The target is a lumazine-binding protein from Alphaproteobacteria.

Target sequence: MSDDYRAVAQQLKTYFNGLHYSDTVLLRRVLHPKARYVTATGEELVNLSMDEYLPIVAKRASPASRGEERKDEIVSIEFAGPKTAFAIVHCAVGERYFTDFLTFIKDRGRWQIISKVFHYDIVTGDTRKREDETCLT

Starting binder: GPRTRRQRRREARLFRRTKPRIRDALPPELVGMFDAMPERVLLVVFGALARAREESGKGLPTPRDAAEAFARYLGQPQ

Backbone model:
Amino acid sequence: MSDDYRAVAQQLKTYFNGLHYSDTVLLRRVLHPKARYVTATGEELVNLSMDEYLPIVAKRASPASRGEERKDEIVSIEFAGPKTAFAIVHCAVGERYFTDFLTFIKDRGRWQIISKVFHYDIVTGDTRKREDETCLT
Amino acid sequence: GPRTRRQRRREARLFRRTKPRIRDALPPELVGMFDAMPERVLLVVFGALARAREESGKGLPTPRDAAEAFARYLGQPQ
Repeated sequence: MSDDYRAVAQQLKTYFNGLHYSDTVLLRRVLHPKARYVTATGEELVNLSMDEYLPIVAKRASPASRGEERKDEIVSIEFAGPKTAFAIVHCAVGERYFTDFLTFIKDRGRWQIISKVFHYDIVTGDTRKREDETCLT
Repeated sequence: GPRTRRQRRREARLFRRTKPRIRDALPPELVGMFDAMPERVLLVVFGALARAREESGKGLPTPRDAAEAFARYLGQPQ
């Protein structure tokens, strides 16, 4: 296991913890300041800067505070060169099961996510929706 | 491409006009967060929805359409 693989895997652990605890200090260590948060899961194409995404994280109740079980998984880490990597990971937040395509760069000696592109599926509906609530997701 | 300044202004005016009805259509547990969110962030989500609907020929977002989009990104975002 290479030093770079261990470094990216450690950053992924920090990323998962940042999500679970809604900890923007941890997330800022992993997400490059110029990173983009992108998804087309809904009807809309969402593309947020870190200054747009992190306030959302900061203002919500964390998965940890809701007692949510973690389902974090590193599927793969691939290296294109000494400063470029691509990771596929999973995690769960609420009823949503996320698949993240994470592009990493090594900037000033640190591996950081420069692109977070994801999709989620609804896998558990145990907040047991009223009929109208199922139309909201 | 990037939104033009004219497009951003149009989206902002529409959002501000419809904001009370969007708020009324949100799940109650999200209202506090919606109220506390910087308008700049809300406008990114609303603008993305407006553009998607324009590209699909569906007309302007209704308050219910917007509330659904906000629930996706405020409720349990990653």

Nothing here is measured: both the structures and the effects on binding are computed predictions.

## Design 1: p.Lys58His

The binder's Lys58, in a loop, forms a salt bridge with target Glu43. For the histidine variant, predicted affinity falls sharply relative to the start. No reliable pose emerges, perhaps because the shorter, mostly neutral histidine cannot sustain the bridge.

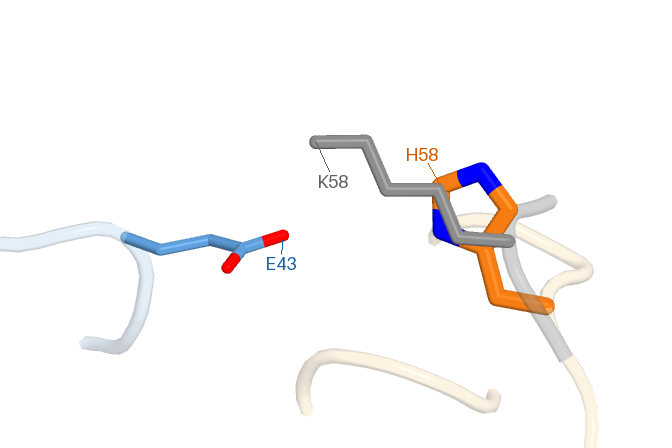
p.Lys58His beside target Glu43, with the old side chain gray, the new one orange and the target blue. In every panel, a dashed line is a polar contact in that particular model; some don't hold up in repeat predictions, and the text doesn't count them.

## Design 2: p.Gln76Arg

Gln76, in binder helix 4, touches target Gly94 and makes backbone-mediated hydrogen bonds with Glu95 and Arg96. Against the best design so far, the computed outcome is flat. Arginine keeps the Arg96 bond and lies against target Val93 and Arg96, but repulsion from nearby Arg66 may cancel any benefit. It is not kept.

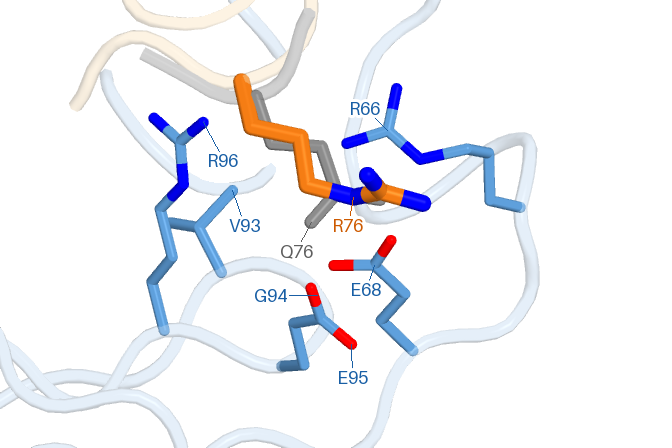
p.Gln76Arg among target Arg66, Val93, Gly94, Glu95 and Arg96.

## Design 3: p.Pro38Asn and p.Leu49Lys

The binder's loop residue Pro38 grazes target Lys59, while Leu49 in helix 3 rests against target Glu43. With both replacements installed, the binder is expected to be far inferior. Its placement is uncertain, and the two effects cannot be separated.

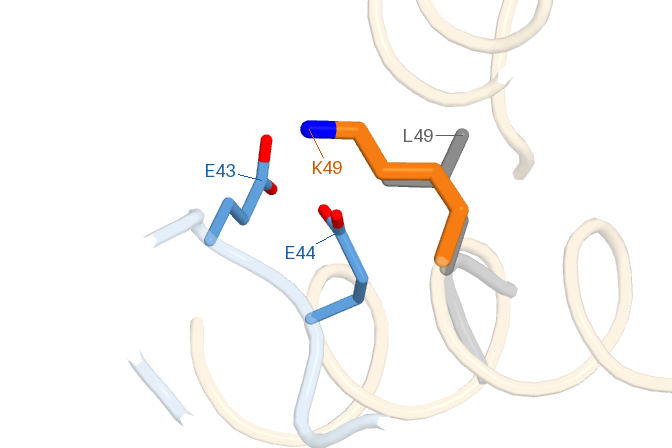
p.Leu49Lys near target Glu43 and Glu44, overlaid on the earlier pose.

## Design 4: p.Gln76Tyr

Tyrosine replaces the binder glutamine lying along target Gly94 to Arg96. In the model, this appears to leave the binder much worse at binding, with no dependable pose. Since arginine is tolerated, the site may accept a flexible chain more readily than a rigid ring.

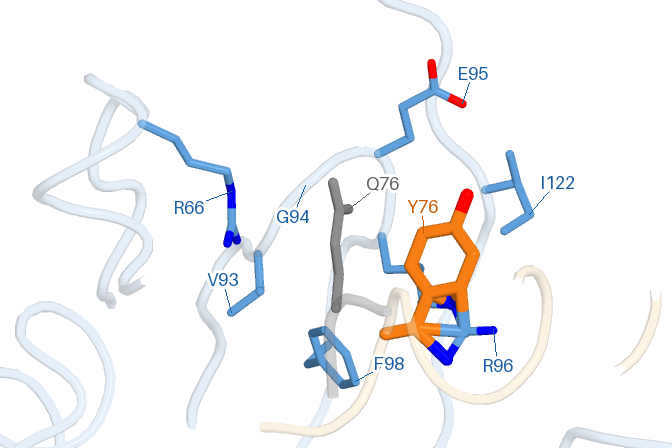
p.Gln76Tyr near target Gly94, Glu95, Arg96 and Phe98.

## Design 5: p.Arg72Trp

Arg72, in binder helix 4, pairs with target Glu44, touches Gly42 and makes a backbone hydrogen bond to Arg96. For the tryptophan variant, predicted affinity drops steeply. The binder finds no clear position, plausibly because a bulky neutral ring cannot replace the salt bridge.

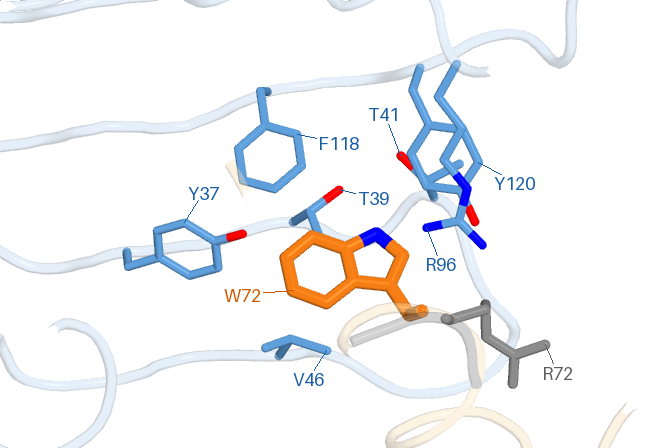
p.Arg72Trp with target Thr39, Val46, Arg96 and Tyr120.

## Design 6: p.Gln78Asn

The binder's terminal Gln78 nestles among target Leu19, Cys91, Phe98 and Lys116, with a hydrogen bond to Asp100 and backbone bonds to Tyr53 and Lys116. The computed outcome is positive for binding, and the replacement is carried forward. Asparagine retains those bonds, adds one to target Tyr37 and sits against Phe98 and Phe118. The shorter amide probably fits this partly polar pocket better, although binder Gln76 loses its Gly94 and Arg96 contacts.

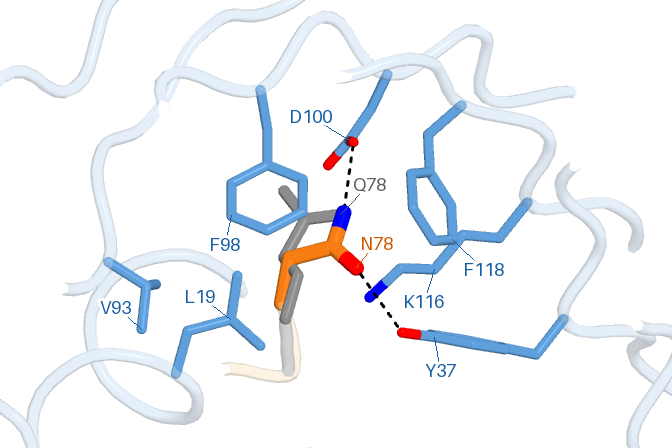
p.Gln78Asn among target Tyr37, Phe98, Asp100, Lys116 and Phe118.

## Design 7: p.Leu49Tyr

Binder Leu49, which leans on target Glu43, now changes alone. With tyrosine installed, the binder is predicted to be far inferior to the best design so far. The ring meets target Glu44 instead. Binder Lys58 and Gln76 regain polar contacts, but Met33 loses target Ile56 and Ala71 its bond to target Arg96, suggesting that the extra bulk unsettles the wider interface.

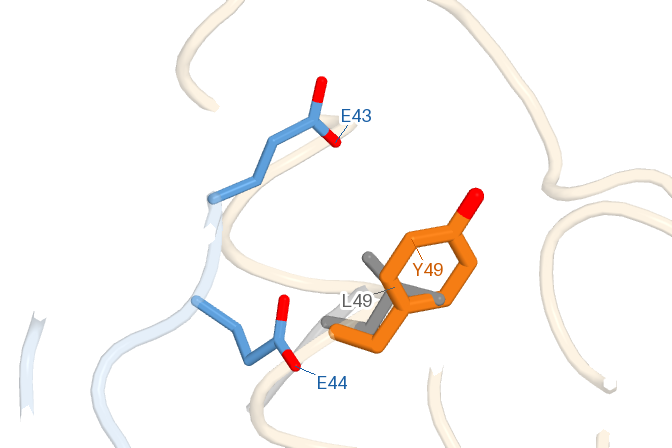
p.Leu49Tyr beside target Glu43 and Glu44.

## Design 8: p.Gly75Asn

Gly75, in binder helix 4, just brushes target Arg60 and Arg66. Asparagine appears to make modelled binding much worse. There is no trustworthy pose to inspect, but there may be little room for a side chain.

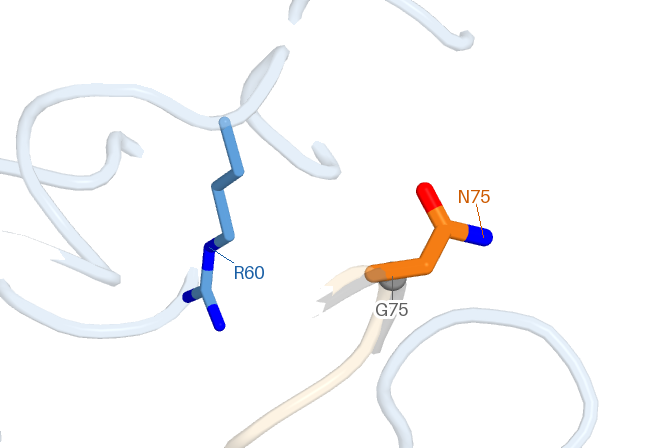
p.Gly75Asn beside target Arg60.

## Design 9: p.Arg40Glu and p.Lys58Glu

Arg40, in binder helix 3, hydrogen-bonds to the backbone of target Asp51, while binder Lys58 now only skims target Glu43. For this variant, predicted affinity plunges, and the pose is unresolved. Both replacements put negative charge near acidic target residues, so either could be responsible.

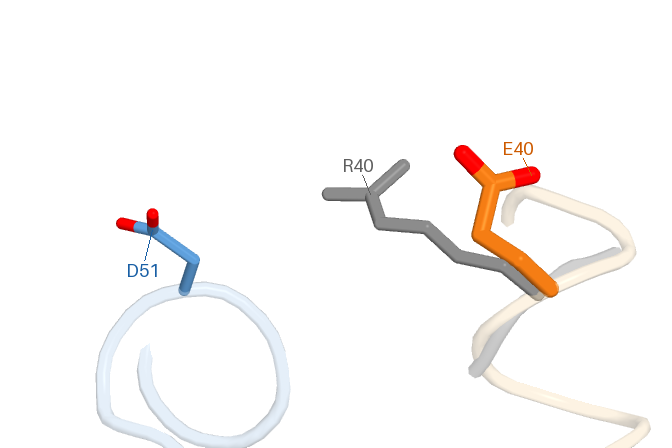
p.Arg40Glu near target Asp51, overlaid on the earlier pose.

## Design 10: p.Ala48Ser and p.Arg53Leu

In binder helix 3, Ala48 touches target Glu44 and Arg53 forms a salt bridge with target Glu43. The computed outcome is strongly negative for binding, without a settled pose. Losing the bridge is a plausible cause, though the serine may contribute.

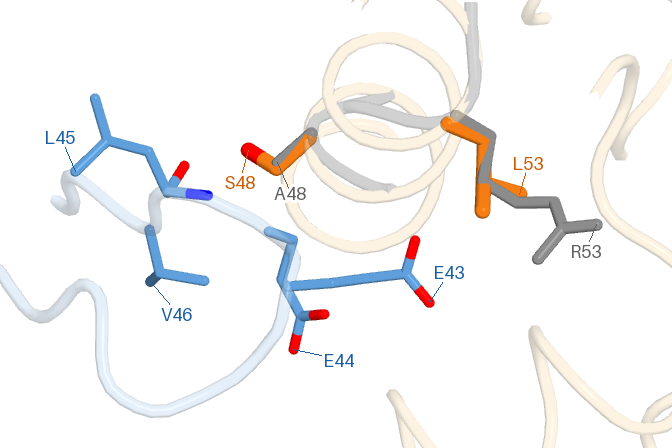
p.Ala48Ser and p.Arg53Leu along target Glu43 to Val46, overlaid on the earlier pose.

## Design 11: p.Arg53Glu

This replacement reverses the charge of binder Arg53, the partner of target Glu43. With glutamate installed, the binder is expected to be far inferior. It cannot be placed reliably; as with leucine, the loss of positive charge beside Glu43 could explain this.

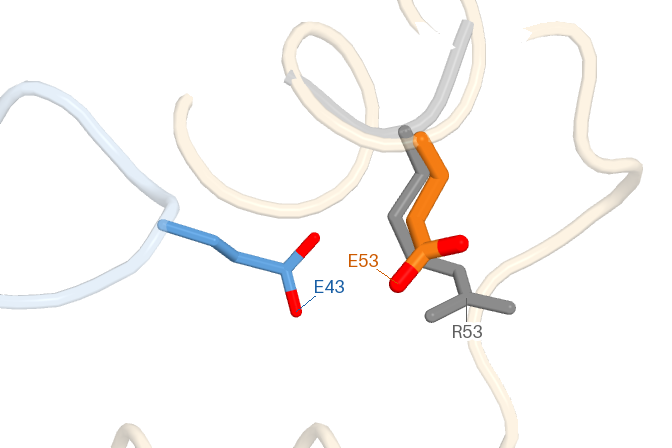
p.Arg53Glu facing target Glu43, overlaid on the earlier pose.

## Design 12: p.Pro77Ile

Pro77, in the binder's tail, lies against target Ile56 and Arg60. In the model, isoleucine appears to leave the binder better at binding, and it is kept. It reaches target Tyr37, Tyr53 and Ile56, with a backbone hydrogen bond to Arg60, and probably fills this hydrophobic patch more fully. The pose shifts, bringing binder Ala36, Pro38 and Val41 against target Pro55, Glu52 and Leu48 respectively, while binder Met37 and Val41 give up some earlier contacts.

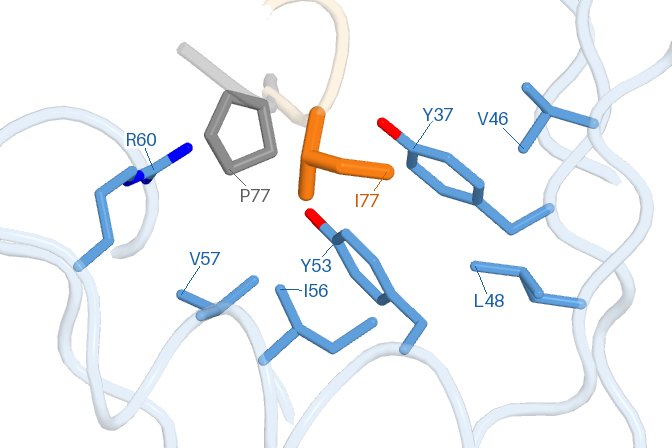
p.Pro77Ile among target Tyr37, Tyr53, Ile56 and Arg60.

## Design 13: p.Pro27Leu

The binder's loop residue Pro27 has no persistent contact with the target. For the leucine variant, predicted affinity falls. Leucine makes none either, yet the pose moves, and binder Tyr73 and Gln76 lose target Val46 while Gly75 trades target Arg96 for Arg66. Local contacts do not explain this; proline may help shape the loop.

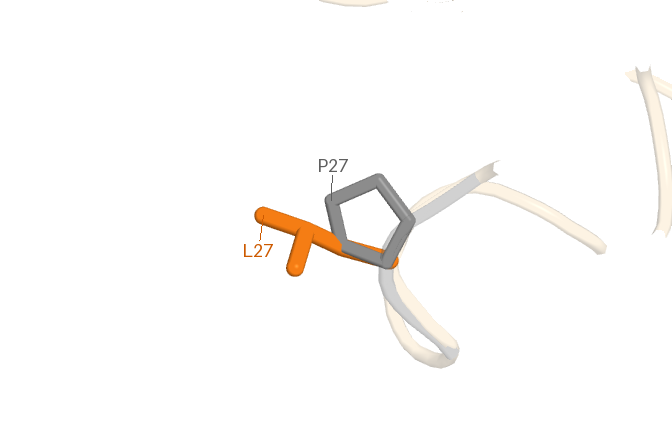
p.Pro27Leu, with the old binder overlaid on the new pose and no target residue close enough to draw.

## Design 14: p.Met33Trp and p.Ala71Val

Met33, in binder helix 2, spans target Ile56, Lys59 and Arg60; Ala71, in helix 4, now lacks a lasting contact. The computed outcome is strongly negative for binding. Tryptophan misses Arg60, valine stays unengaged, and the pose shifts, parting binder Ala36 from target Pro55. The ring may be too bulky, but neither replacement is tested alone.

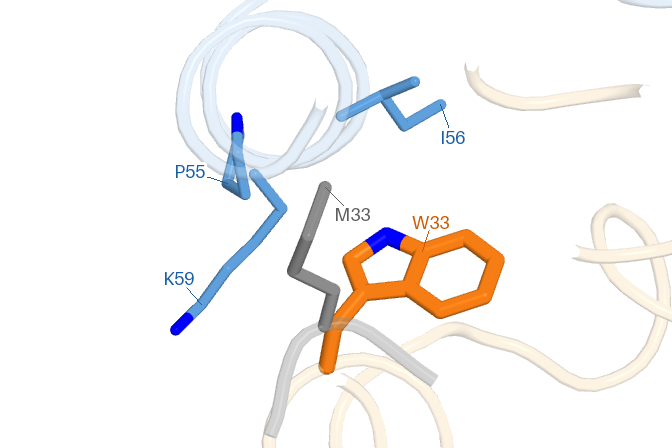
p.Met33Trp near target Pro55, Ile56 and Lys59, with the old binder overlaid on the new pose.

## Design 15: p.Arg40Leu

Binder Arg40 now forms a salt bridge with target Glu52 and a hydrogen bond to the Asn47 backbone. With leucine installed, the binder is predicted to be inferior. Leucine finds no stable partner, and binder Ile77 loses target Tyr37. Arginine's reach and charge probably matter, consistent with the earlier glutamate variant.

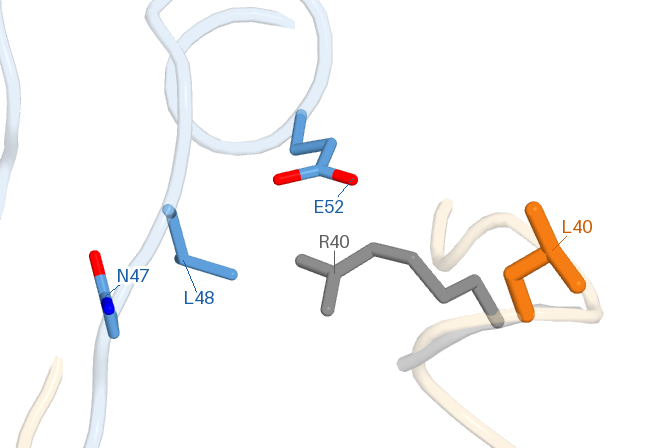
p.Arg40Leu near target Asn47, Leu48 and Glu52.

## Design 16: p.Leu30Phe and p.Pro38Thr

Leu30, in binder helix 2, has no regular target contact, while the loop residue Pro38 rests on target Glu52. Together the replacements appear to improve modelled binding, and both are carried forward. Phe30 stays off the interface, Thr38 only grazes Glu52, and binder Leu74 gains contact with target Ile56. The benefit may be indirect, through the binder's own packing, and cannot be assigned to either replacement.

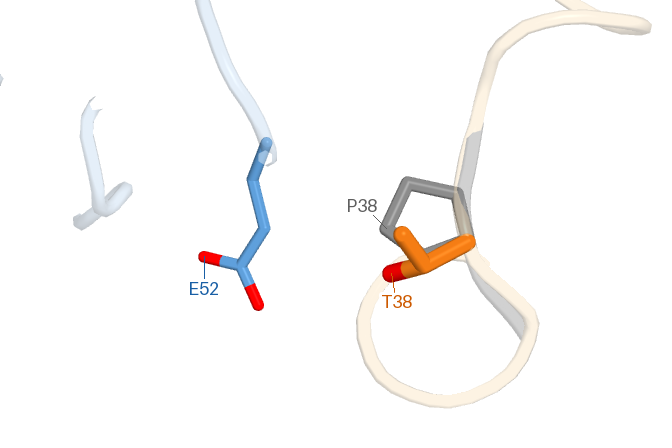
p.Pro38Thr beside target Glu52.

## Design 17: p.Val41Tyr

Val41, in binder helix 3, sits against target Leu48 and Glu52. For the tyrosine variant, predicted affinity falls far below that of the best design so far. Tyrosine keeps these contacts and hydrogen-bonds to the target's Asn47 backbone, but binder Leu74 loses target Ile56. The larger ring may disturb the neighbouring packing.

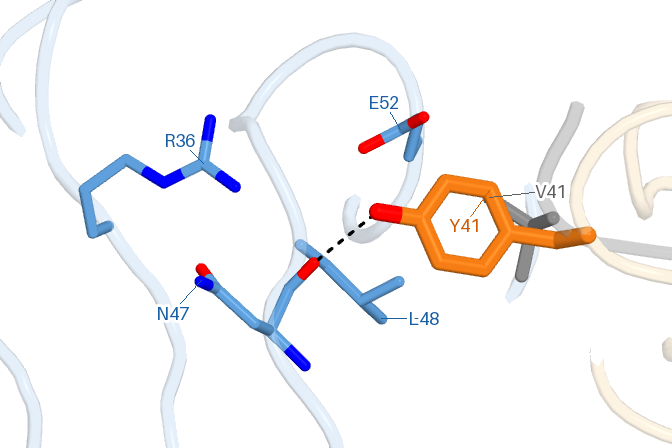
p.Val41Tyr among target Arg36, Asn47, Leu48 and Glu52.

## What the predictions favor

The best design overall carries p.Leu30Phe, p.Pro38Thr, p.Pro77Ile and p.Gln78Asn, and is predicted to bind far better than the start.

Final binder: GPRTRRQRRREARLFRRTKPRIRDALPPEFVGMFDAMTERVLLVVFGALARAREESGKGLPTPRDAAEAFARYLGQIN

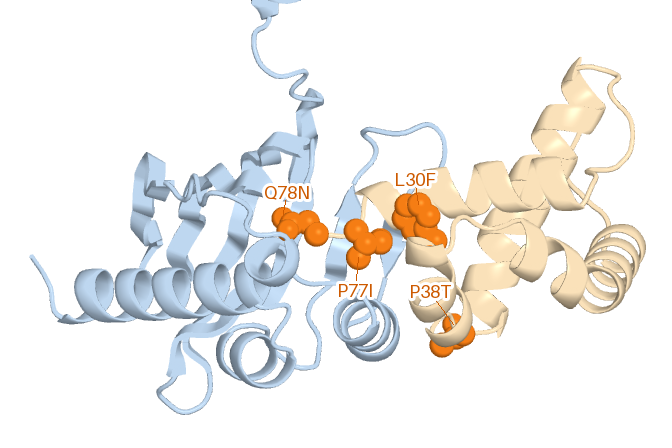
The final complex, with the target pale blue, the binder pale orange and side chains that differ from the start as orange spheres.

The predictions favor a closely fitted binder tail: a branched hydrophobic residue at 77 against target Tyr37, Tyr53 and Ile56, and a short amide at 78 beside target Phe98, held by backbone bonds to Tyr37, Tyr53 and Lys116. Just upstream, they prefer glycine at 75 and a flexible polar residue at 76.

Binder Met33, Met37 and Leu74 cover target Ile56, and a compact Val41 meets target Leu48. The acidic surface suits arginine at binder positions 40 and 72, paired with target Glu52 and Glu44. Binder Arg53, Lys58 and Pro27 also look worth keeping, as does the Phe30 and Thr38 pair, although none is a main contact in the final complex.

The predictions disfavor removing or reversing those positive charges, and placing large aromatic rings at binder positions 41, 49, 72 or 76, even where the ring adds a hydrogen bond.